Target, a DUF4279 domain-containing protein from Actinomycetota: MFDPGEIDSGRPWAQASLRIASEIMSAEAISDLLGLKPSNQRTSDGDPPFVVWMLESGLAPSAAVEDHLYILMERLNTAGPALSRLCETSTVEIWLSLSAGDRHRSAVLSHRVLGELGRLGIDLVLDAYPSGKH
Starting binder, a 74-residue minibinder: GEKKVREFKIVMNESTDPDIVNKLIKYILDAVKEQAEKDEDLSGLFVVDVDKLRSMPGIEVEEEEDYITVYITQ

The predicted pose of the binder on its target:
């Protein structure tokens, strides 16, 4: 049952979200502009206050990093010109949380994904976690 | 010097060299893994050698209060 050689050998996991922070737009306005419903929204108690609008990829943590990013980018691509207008008033980021596993060499993102993020002008926020158990 | 951070914000544009971004990501993941092996309770923060990071070709580093912004300059 218990395997000492595999204690705490973390499995790679990933999670990705589109994050929009705005001092100007309400969460409802962001949703209407993008034609998307957020997974989560809140008003931060900053000075000045700002709205945080978040849309998760919806994929399982075991899904490939590329798949998390692809699904979010497809949703943004559907927004078209609205994304450019949103970037003028708000901070638009992709938040990528990854495990840093023992042999995690597959965290290399394709030139296609990175090229699209650069073309869209969307920053990538990397939130790296130590390898761990679920 | 060294800085404790939670996140790395990577700023790209249409001219960004993807290989530089992937080297940066690998560097960050390697650093996180190394520290996890030495320090089991990081309270969500990791120590980054900012001088070494600034030495990497094709990037500029801006230190923020709780994170680091890395601009990919090619």
């Amino acid at each position: 049952m218990f395997d000492p050689g595999e204690i705490d050998s973390g499995r790679p996991w990933a999670q990705a979200s589109l994050r929009i922070a705005s001092e100007i737009m309400s969460a409802e306005a962001i949703s209407d502009l993008l034609g998307l419903k957020p997974s989560n929204q809140r008003t931060s108690d900053g000075d000045p206050p700002f709205v945080v609008w978040m849309l998760e990829s919806g994929l399982a943590p075991s899904a490939a990093v590329e798949d998390h990013l692809y699904i979010l980018m497809e949703r943004l691509n559907t927004a078209g010109p609205a994304l450019s207008r949103l970037c003028e008033t708000s901070t638009v980021e992709i938040w990528l949380s990854l495990s840093a596993g023992d042999r995690h060499r597959s965290a290399v993102l394709s030139h296609r994904v990175l090229g699209e993020l650069g073309r869209l002008g969307i920053d990538l926020v990397l939130d790296a976690y130590p390898s761990g158990k679920h | 010097g060294e800085k404790k951070v939670r996140e790395f914000k990577i700023v790209m544009n249409e001219s960004t060299d993807p290989d530089i971004v992937n080297k940066l990501i690998k560097y960050i993941l390697d650093a996180v893994k190394e520290q996890a092996e030495k320090d089991e309770d990081l309270s969500g923060l990791f120590v980054v050698d900012v001088d070494k990071l600034r030495s990497m070709p094709g990037i500029e580093v801006e230190e923020e209060e709780d994170y680091i912004t890395v601009y990919i300059t090619q």

The site on the target combines a β-strand surface with the helix and loops beside it. Target residues L124 and L126 sit in a strand, flanked by the acidic residues E93, D123 and D127. To one side lie the loop residues V108 and L109 and the helix residues H111, L114 and L117. To the other are L98, A100 and P130, with the basic residue R105 close by.

The starting binder met this surface with two elements. Its second strand, residues 7 to 11, ran along the target strand, with F8 and I10 making backbone hydrogen bonds to L126 and L124. Its first helix, from P18 to about E37, laid a mostly apolar face over the rest. Every structure and every verdict on binding described here was computed; nothing was measured at the bench.

The first design carried P18K. P18, at the start of the binder's helix, rested against H111 and L114 of the target. Under P18K, the affinity of this binder was predicted to move sharply downward. The model gave no trustworthy placement for the variant, so K18's own contacts cannot be read. A likely reason is that a charged, flexible lysine suits the apolar L114 less well than a compact proline.

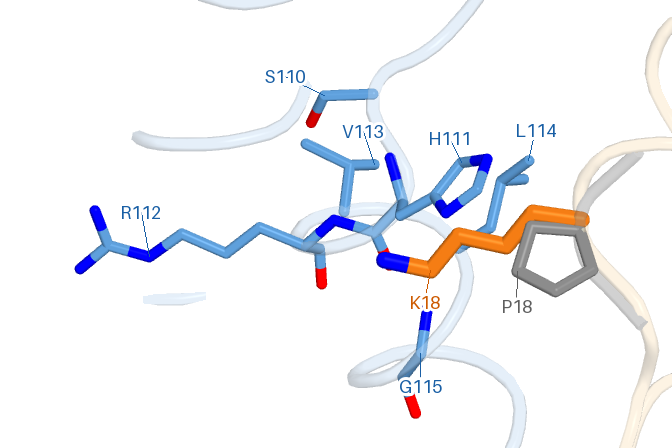
P18K laid onto the parent's pose, with the old side chain in gray, the new one in orange and target residues S110, H111, R112, V113, L114 and G115 in blue. The close-ups each come from a single predicted structure, whose polar contacts are dashed; the description keeps to bonds found in a majority of the models.

The next design, again built on the starting sequence, carried K9M. K9, in the binder's strand, formed salt bridges with E93 and D123 of the target and lay against D123 and V125. K9M: a much worse binder, by prediction. No reliable pose came back here either. Methionine has similar length but no charge, so the loss of pairing with two acidic residues probably explains much of the drop.

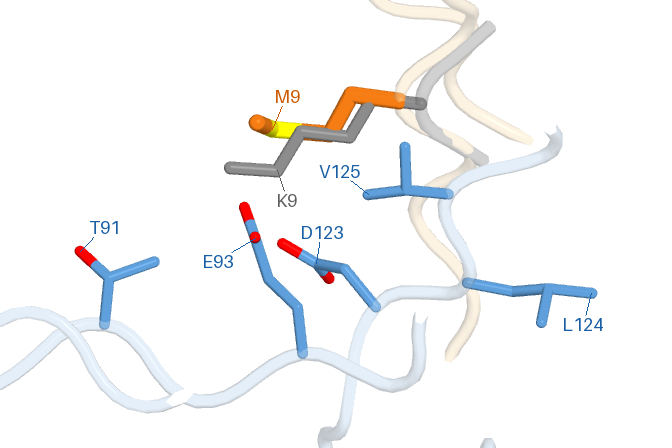
K9M laid onto the parent's pose, with target residues T91, E93, D123, L124 and V125.

E14Q/N22T/L29R changed three places on the unchanged parent. E14, in a loop, made a backbone hydrogen bond to G118. N22, on the helix, lay against V108 and L109 and hydrogen-bonded to the backbone of L109. L29, further along, was packed among L98, A100 and H104. The variant's affinity for the target was estimated to be far lower than that of the parent. Its interface could not be modelled with confidence. Arginine in place of L29 puts a charge in a largely apolar spot, which may have hurt, but the three substitutions cannot be separated.

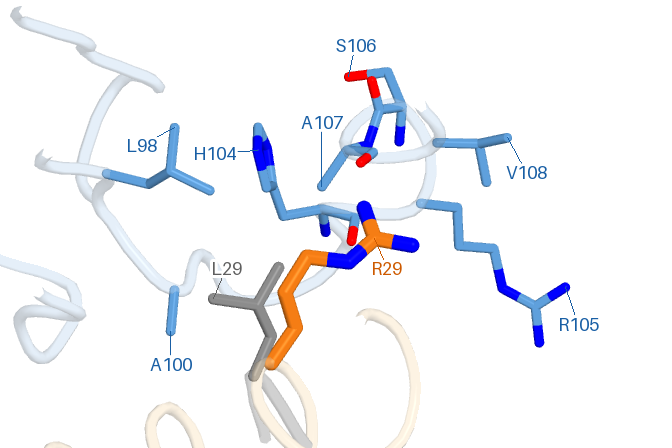
L29R laid onto the parent's pose, with target residues L98, A100, H104, R105, S106, A107 and V108.

K9D/N13G/A36L returned to K9 and its two salt bridges. N13, in a loop, made only slight contact with G118 and R119, while A36, late in the helix, sat against P130. Under K9D/N13G/A36L, the affinity of this binder was predicted to fall a long way. The binder settled in a different pose, with D9 hydrogen-bonded to S106 and touching V108, G13 grazing A100, and L36 against G118. An acidic side chain would be repelled by E93 and D123, which may be why the old arrangement was lost, though the other two changes could have contributed.

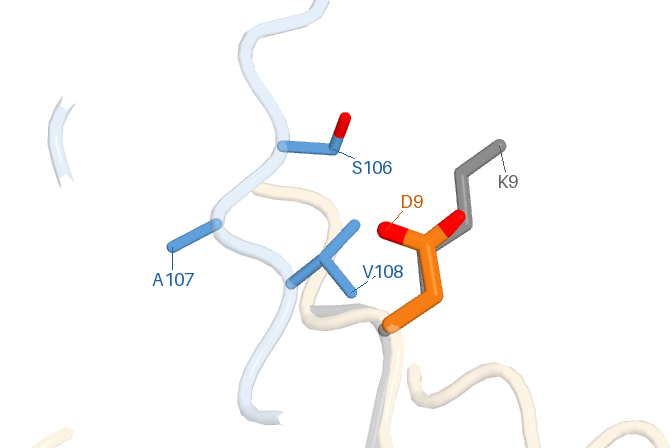
K9D, with the old binder laid onto the new pose and target residues S106, A107 and V108.

K9R/D19E/F46L kept a positive charge at position 9. D19, near the start of the helix, hydrogen-bonded to H111, and F46, in the binder's third strand, lightly touched A128 and P130. K9R/D19E/F46L: a far worse binder, as modelled. R9 kept its salt bridge with E93 but not the one with D123, E19 only grazed H111, and L46 just reached P130. E7 also moved away from D127, while R6 and Q35 gained contacts with A128 and P130. The weaker polar pairing at positions 9 and 19 is a plausible cause, with no way to divide the blame.

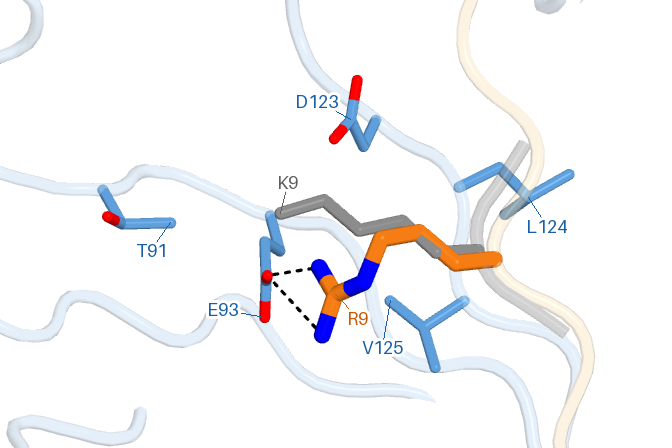
K9R, with target residues T91, E93, D123, L124 and V125.

F8K/I25E/F46H altered two strand positions and one on the helix. F8 made its backbone hydrogen bond to L126, I25 was buried against L109 and L126, and F46 had its light contact with A128 and P130. The variant's affinity for the target was estimated to be far lower than that of the parent. No dependable pose emerged. Glutamate in place of I25 would set a negative charge against two leucines, a probable problem, but one that cannot be isolated from the other changes.

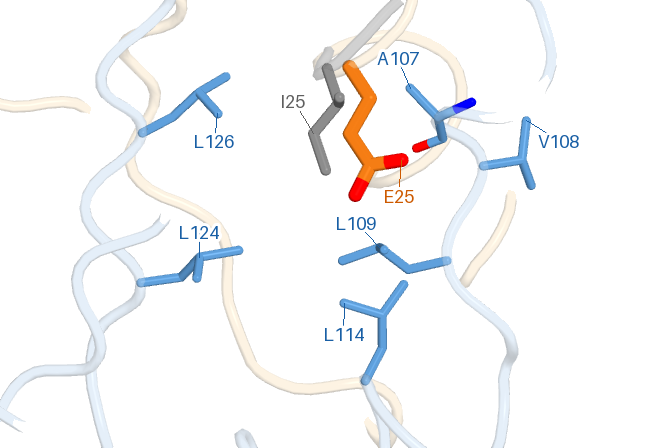
I25E laid onto the parent's pose, with target residues A107, V108, L109, L114, L124 and L126.

E7Y/I28L/V32A came next, on the same parent. E7, in the strand, touched W95, V125 and D127, its negative charge close to that of D127. I28 covered L126 from the helix, and V32 lay against A100 and P130. Under E7Y/I28L/V32A, the affinity of this binder was expected to drop steeply. The new contacts could not be resolved. Alanine at 32 offers less surface to A100 and P130, which may have played a part alongside the bulky tyrosine at 7.

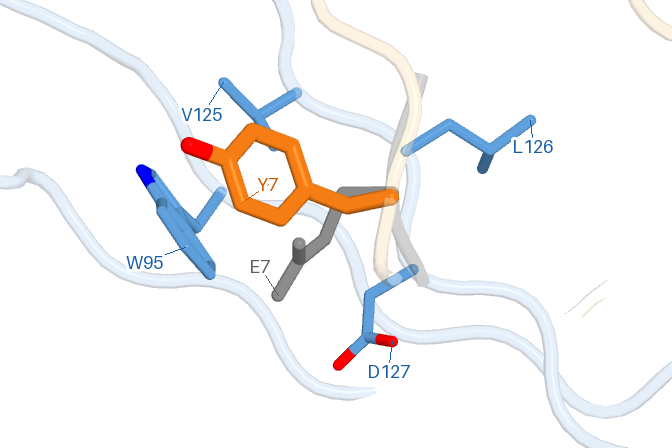
E7Y laid onto the parent's pose, with target residues W95, V125, L126 and D127.

M12L/D19N/V32I made three conservative replacements. M12, in the loop after the strand, sat on L117; D19 hydrogen-bonded to H111; V32 covered A100 and P130. M12L/D19N/V32I: essentially no change in predicted binding, and the parent was kept. L12 still sat on L117, N19 still hydrogen-bonded to H111, and I32 touched A128 and P130 instead of A100 and P130. Each new side chain broadly kept the character of the old one, which fits the flat result.

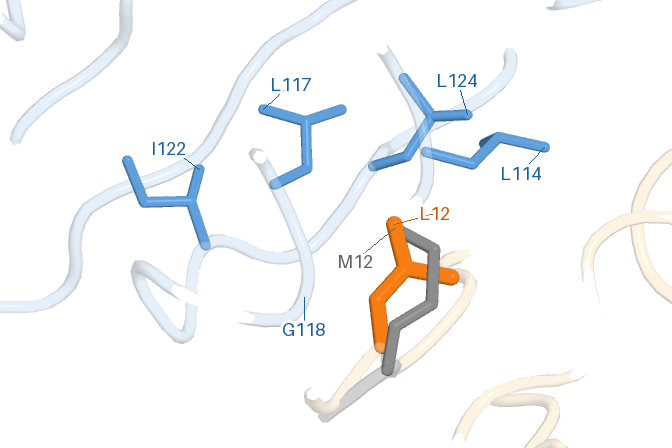
M12L, with target residues L114, L117, G118, I122 and L124.

F8L/P18R/L29I revisited three positions: F8 with its backbone bond to L126, P18 against H111 and L114, and L29 among L98, A100 and H104. The variant's affinity for the target was estimated to be far below that of the parent. There was no pose firm enough to interpret. As with lysine, a charged arginine at 18 seems a poor partner for L114, but the other two substitutions may share the responsibility.

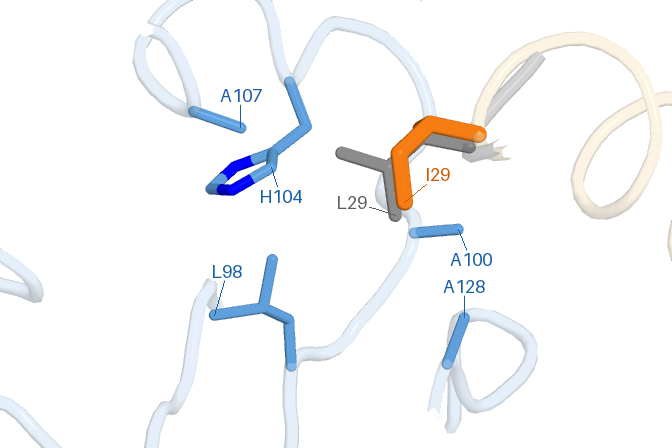
L29I laid onto the parent's pose, with target residues L98, A100, H104, A107 and A128.

N22Y was tried alone. N22 touched V108 and L109 and hydrogen-bonded to the backbone of L109. Under N22Y, the affinity of this binder was predicted to move far downward. Y22 lay against L109 and H111, but the hydrogen bond and the contact with V108 were gone. M12 and P18 picked up L124 and G115, while V32 let go of A100. Tyrosine is much larger than asparagine, so it probably could not fit in the same space without disturbing its neighbours.

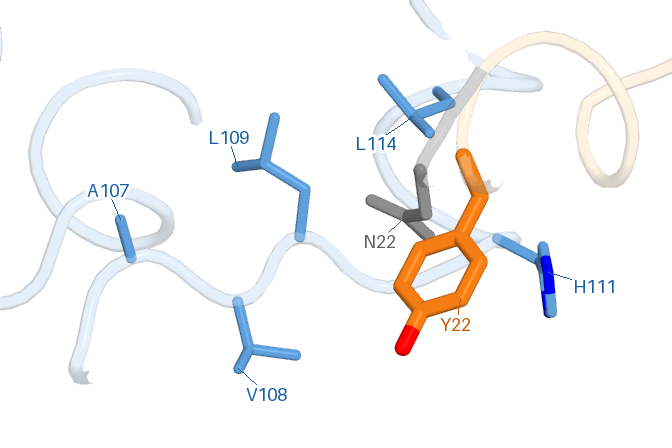
N22Y, with target residues A107, V108, L109, H111 and L114.

K33R exchanged one basic residue for another. K33, on the helix, only brushed A100 and D102. K33R: a worse binder, according to the model. R33 made fuller contact with A100, so the contacts alone do not explain the decline. One possible factor is the positive charge it keeps near the target's own arginines.

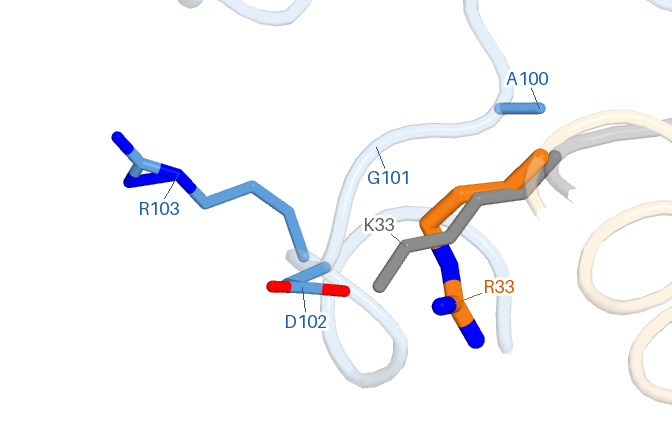
K33R, with target residues A100, G101, D102 and R103.

F8L then appeared by itself, at the strand position whose backbone hydrogen bond reached L126. The variant's affinity for the target was estimated to be much lower than that of the parent. L8 kept that hydrogen bond, and M12 gained L114, while E7 lost D127 and V32 lost A100. These small shifts hardly account for so large a drop. The loss of the bulky aromatic ring may matter to the binder's own packing, though the contacts cannot show it.

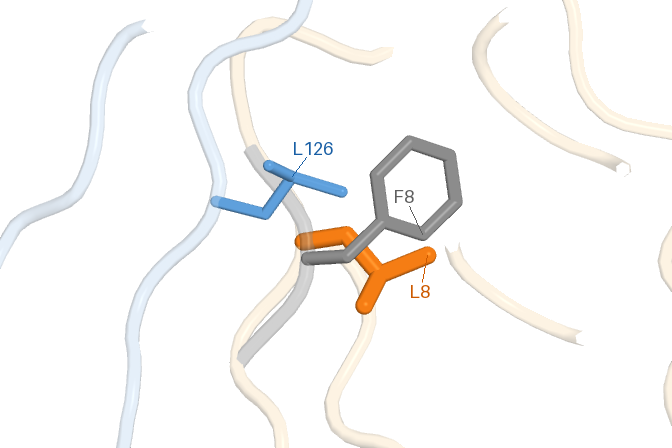
F8L, with target residue L126.

F8Y/V21R/F46M combined an aromatic swap at F8 with changes to V21, which covered L114 from the helix, and F46, with its slight touch on A128 and P130. Under F8Y/V21R/F46M, the affinity of this binder was predicted to go down by a wide margin. No pose could be trusted. Arginine at 21 would bring charge to the apolar L114, a reasonable suspect, but the effect of tyrosine at 8 remains unknown.

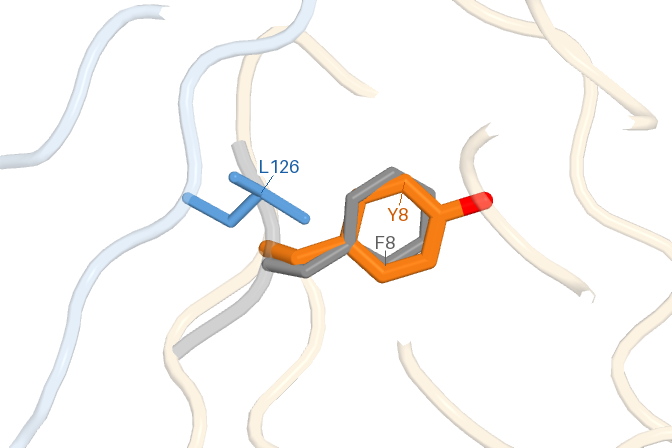
F8Y laid onto the parent's pose, with target residue L126.

K33V went back to the helix position that had only brushed A100 and D102. K33V: a better binder, by prediction, so it was carried forward and became the new parent. V33 settled against A100 and R105. A small apolar side chain probably suits A100 and, unlike lysine or arginine, brings no positive charge near R105.

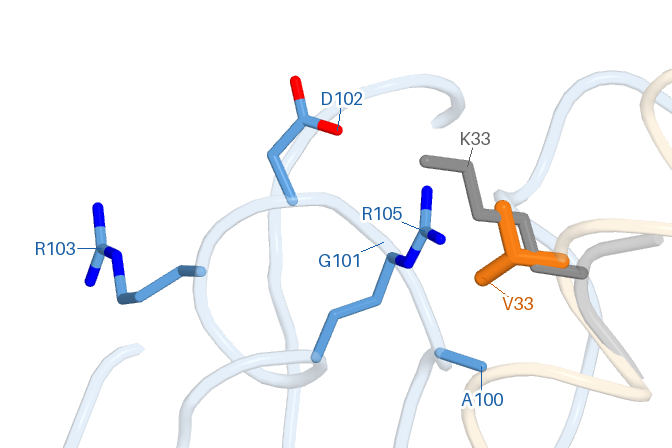
K33V, with target residues A100, G101, D102, R103 and R105.

V11H/D30W/V32I was built on the K33V parent. V11, in the strand, touched D123; D30, on the helix, formed a salt bridge with R105; V32 now reached A100, A128, Y129 and P130. The variant's affinity for the target was estimated to be lower than that of the parent. H11 gained a hydrogen bond to D123, and M12 gained several contacts, but W30 merely lay against R105, I32 kept only A128 and P130, and I10 and I25 lost leucine contacts. Losing the salt bridge at 30 may have cost more than the new contacts returned, though the changes came together.

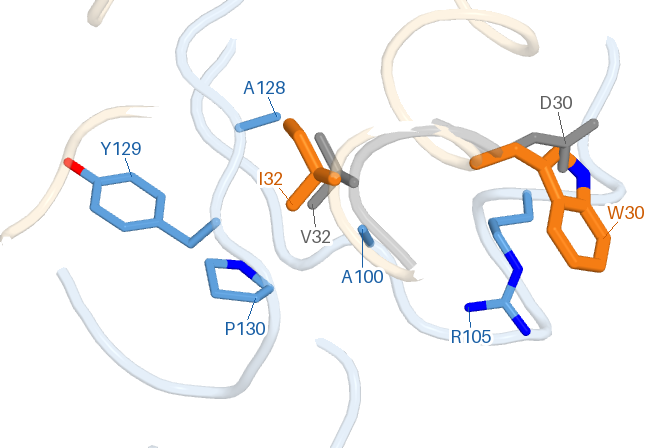
V32I and D30W, with target residues A100, R105, A128, Y129 and P130.

L42A, also on the K33V parent, trimmed a loop residue that scarcely met P130. Under L42A, the affinity of this binder was not predicted to move appreciably, and the parent stood. A42 only grazed K133. A side chain with so little contact probably had little to lose.

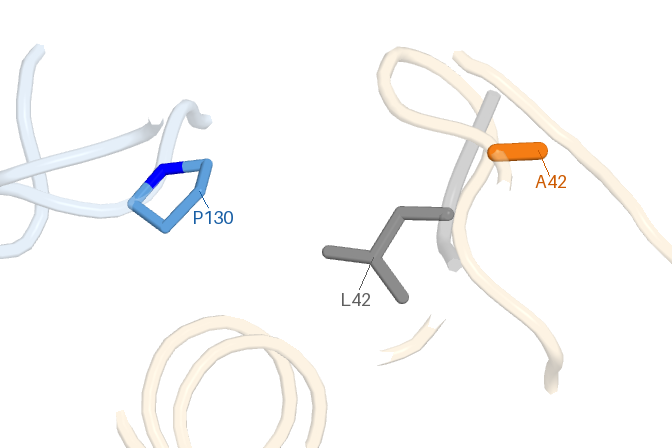
L42A, with target residue P130.

E7Q/V32M/F46I changed three residues around the strand edge and P130. E7 touched W95 and D127 with its like charge near D127, V32 covered A100, A128, Y129 and P130, and F46 had no lasting contact with the target in this parent. E7Q/V32M/F46I: a better binder, as predicted, and all three substitutions were carried forward with K33V. Q7 kept W95 and D127 without the like charge, M32 extended to L98 and S99, and I46 settled on P130. R6 gained a backbone hydrogen bond with A128, while L29 lost A100. Relief of the repulsion at 7 and the longer apolar side chain at 32 are likely contributors, but their shares are unknown.

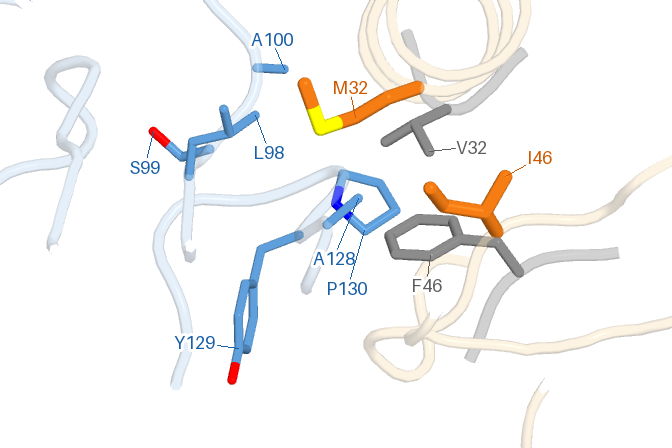
V32M and F46I, with target residues L98, S99, A100, A128, Y129 and P130.

That last design, E7Q/V32M/K33V/F46I relative to the start, was the best overall, and its predicted binding was far better than that of the starting binder.

Final binder: GEKKVRQFKIVMNESTDPDIVNKLIKYILDAMVEQAEKDEDLSGLIVVDVDKLRSMPGIEVEEEEDYITVYITQ

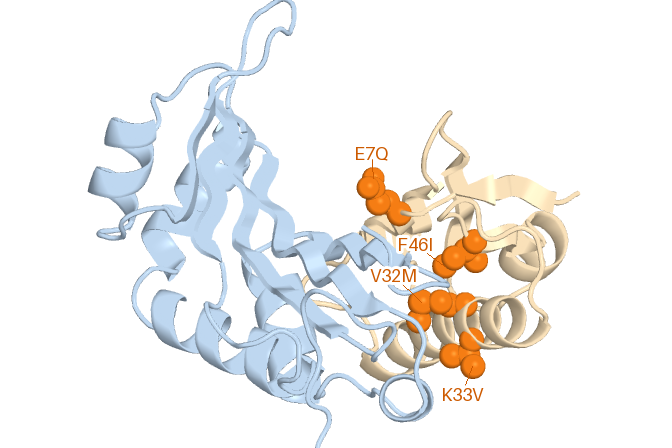
The whole final complex, with the target in pale blue, the binder in pale orange and the side chains that differ from the start as orange spheres.

Taken together, the predictions favor a binder that pairs its strand with the target's, through backbone hydrogen bonds to L124 and L126, and covers the neighbouring surface with a largely apolar helix. Position 9 wants lysine, facing E93 and D123: removing its charge alone was costly, and designs with arginine or aspartate there also fared badly, though in company. Position 8 favors phenylalanine over leucine, for reasons the contacts leave open. Position 7 appears to accept a neutral, polar glutamine beside D127.

On the helix, P18 is best left alone, since lysine was predicted to be harmful there and arginine did no better in a combination. N22 suits its tight, polar contact with L109, and tyrosine there was too much. I25, L29 and V21 face apolar surface, and designs that put charge at any of them did poorly, though never in isolation. Position 33 favors small, apolar valine over lysine or arginine near R105. Around P130, methionine at 32 and isoleucine at 46 look promising, but they were tested only together with E7Q. What to avoid, then, is acid facing E93, D123 and D127, added positive charge near R105, and charge or excess bulk where the helix meets L109 and L114.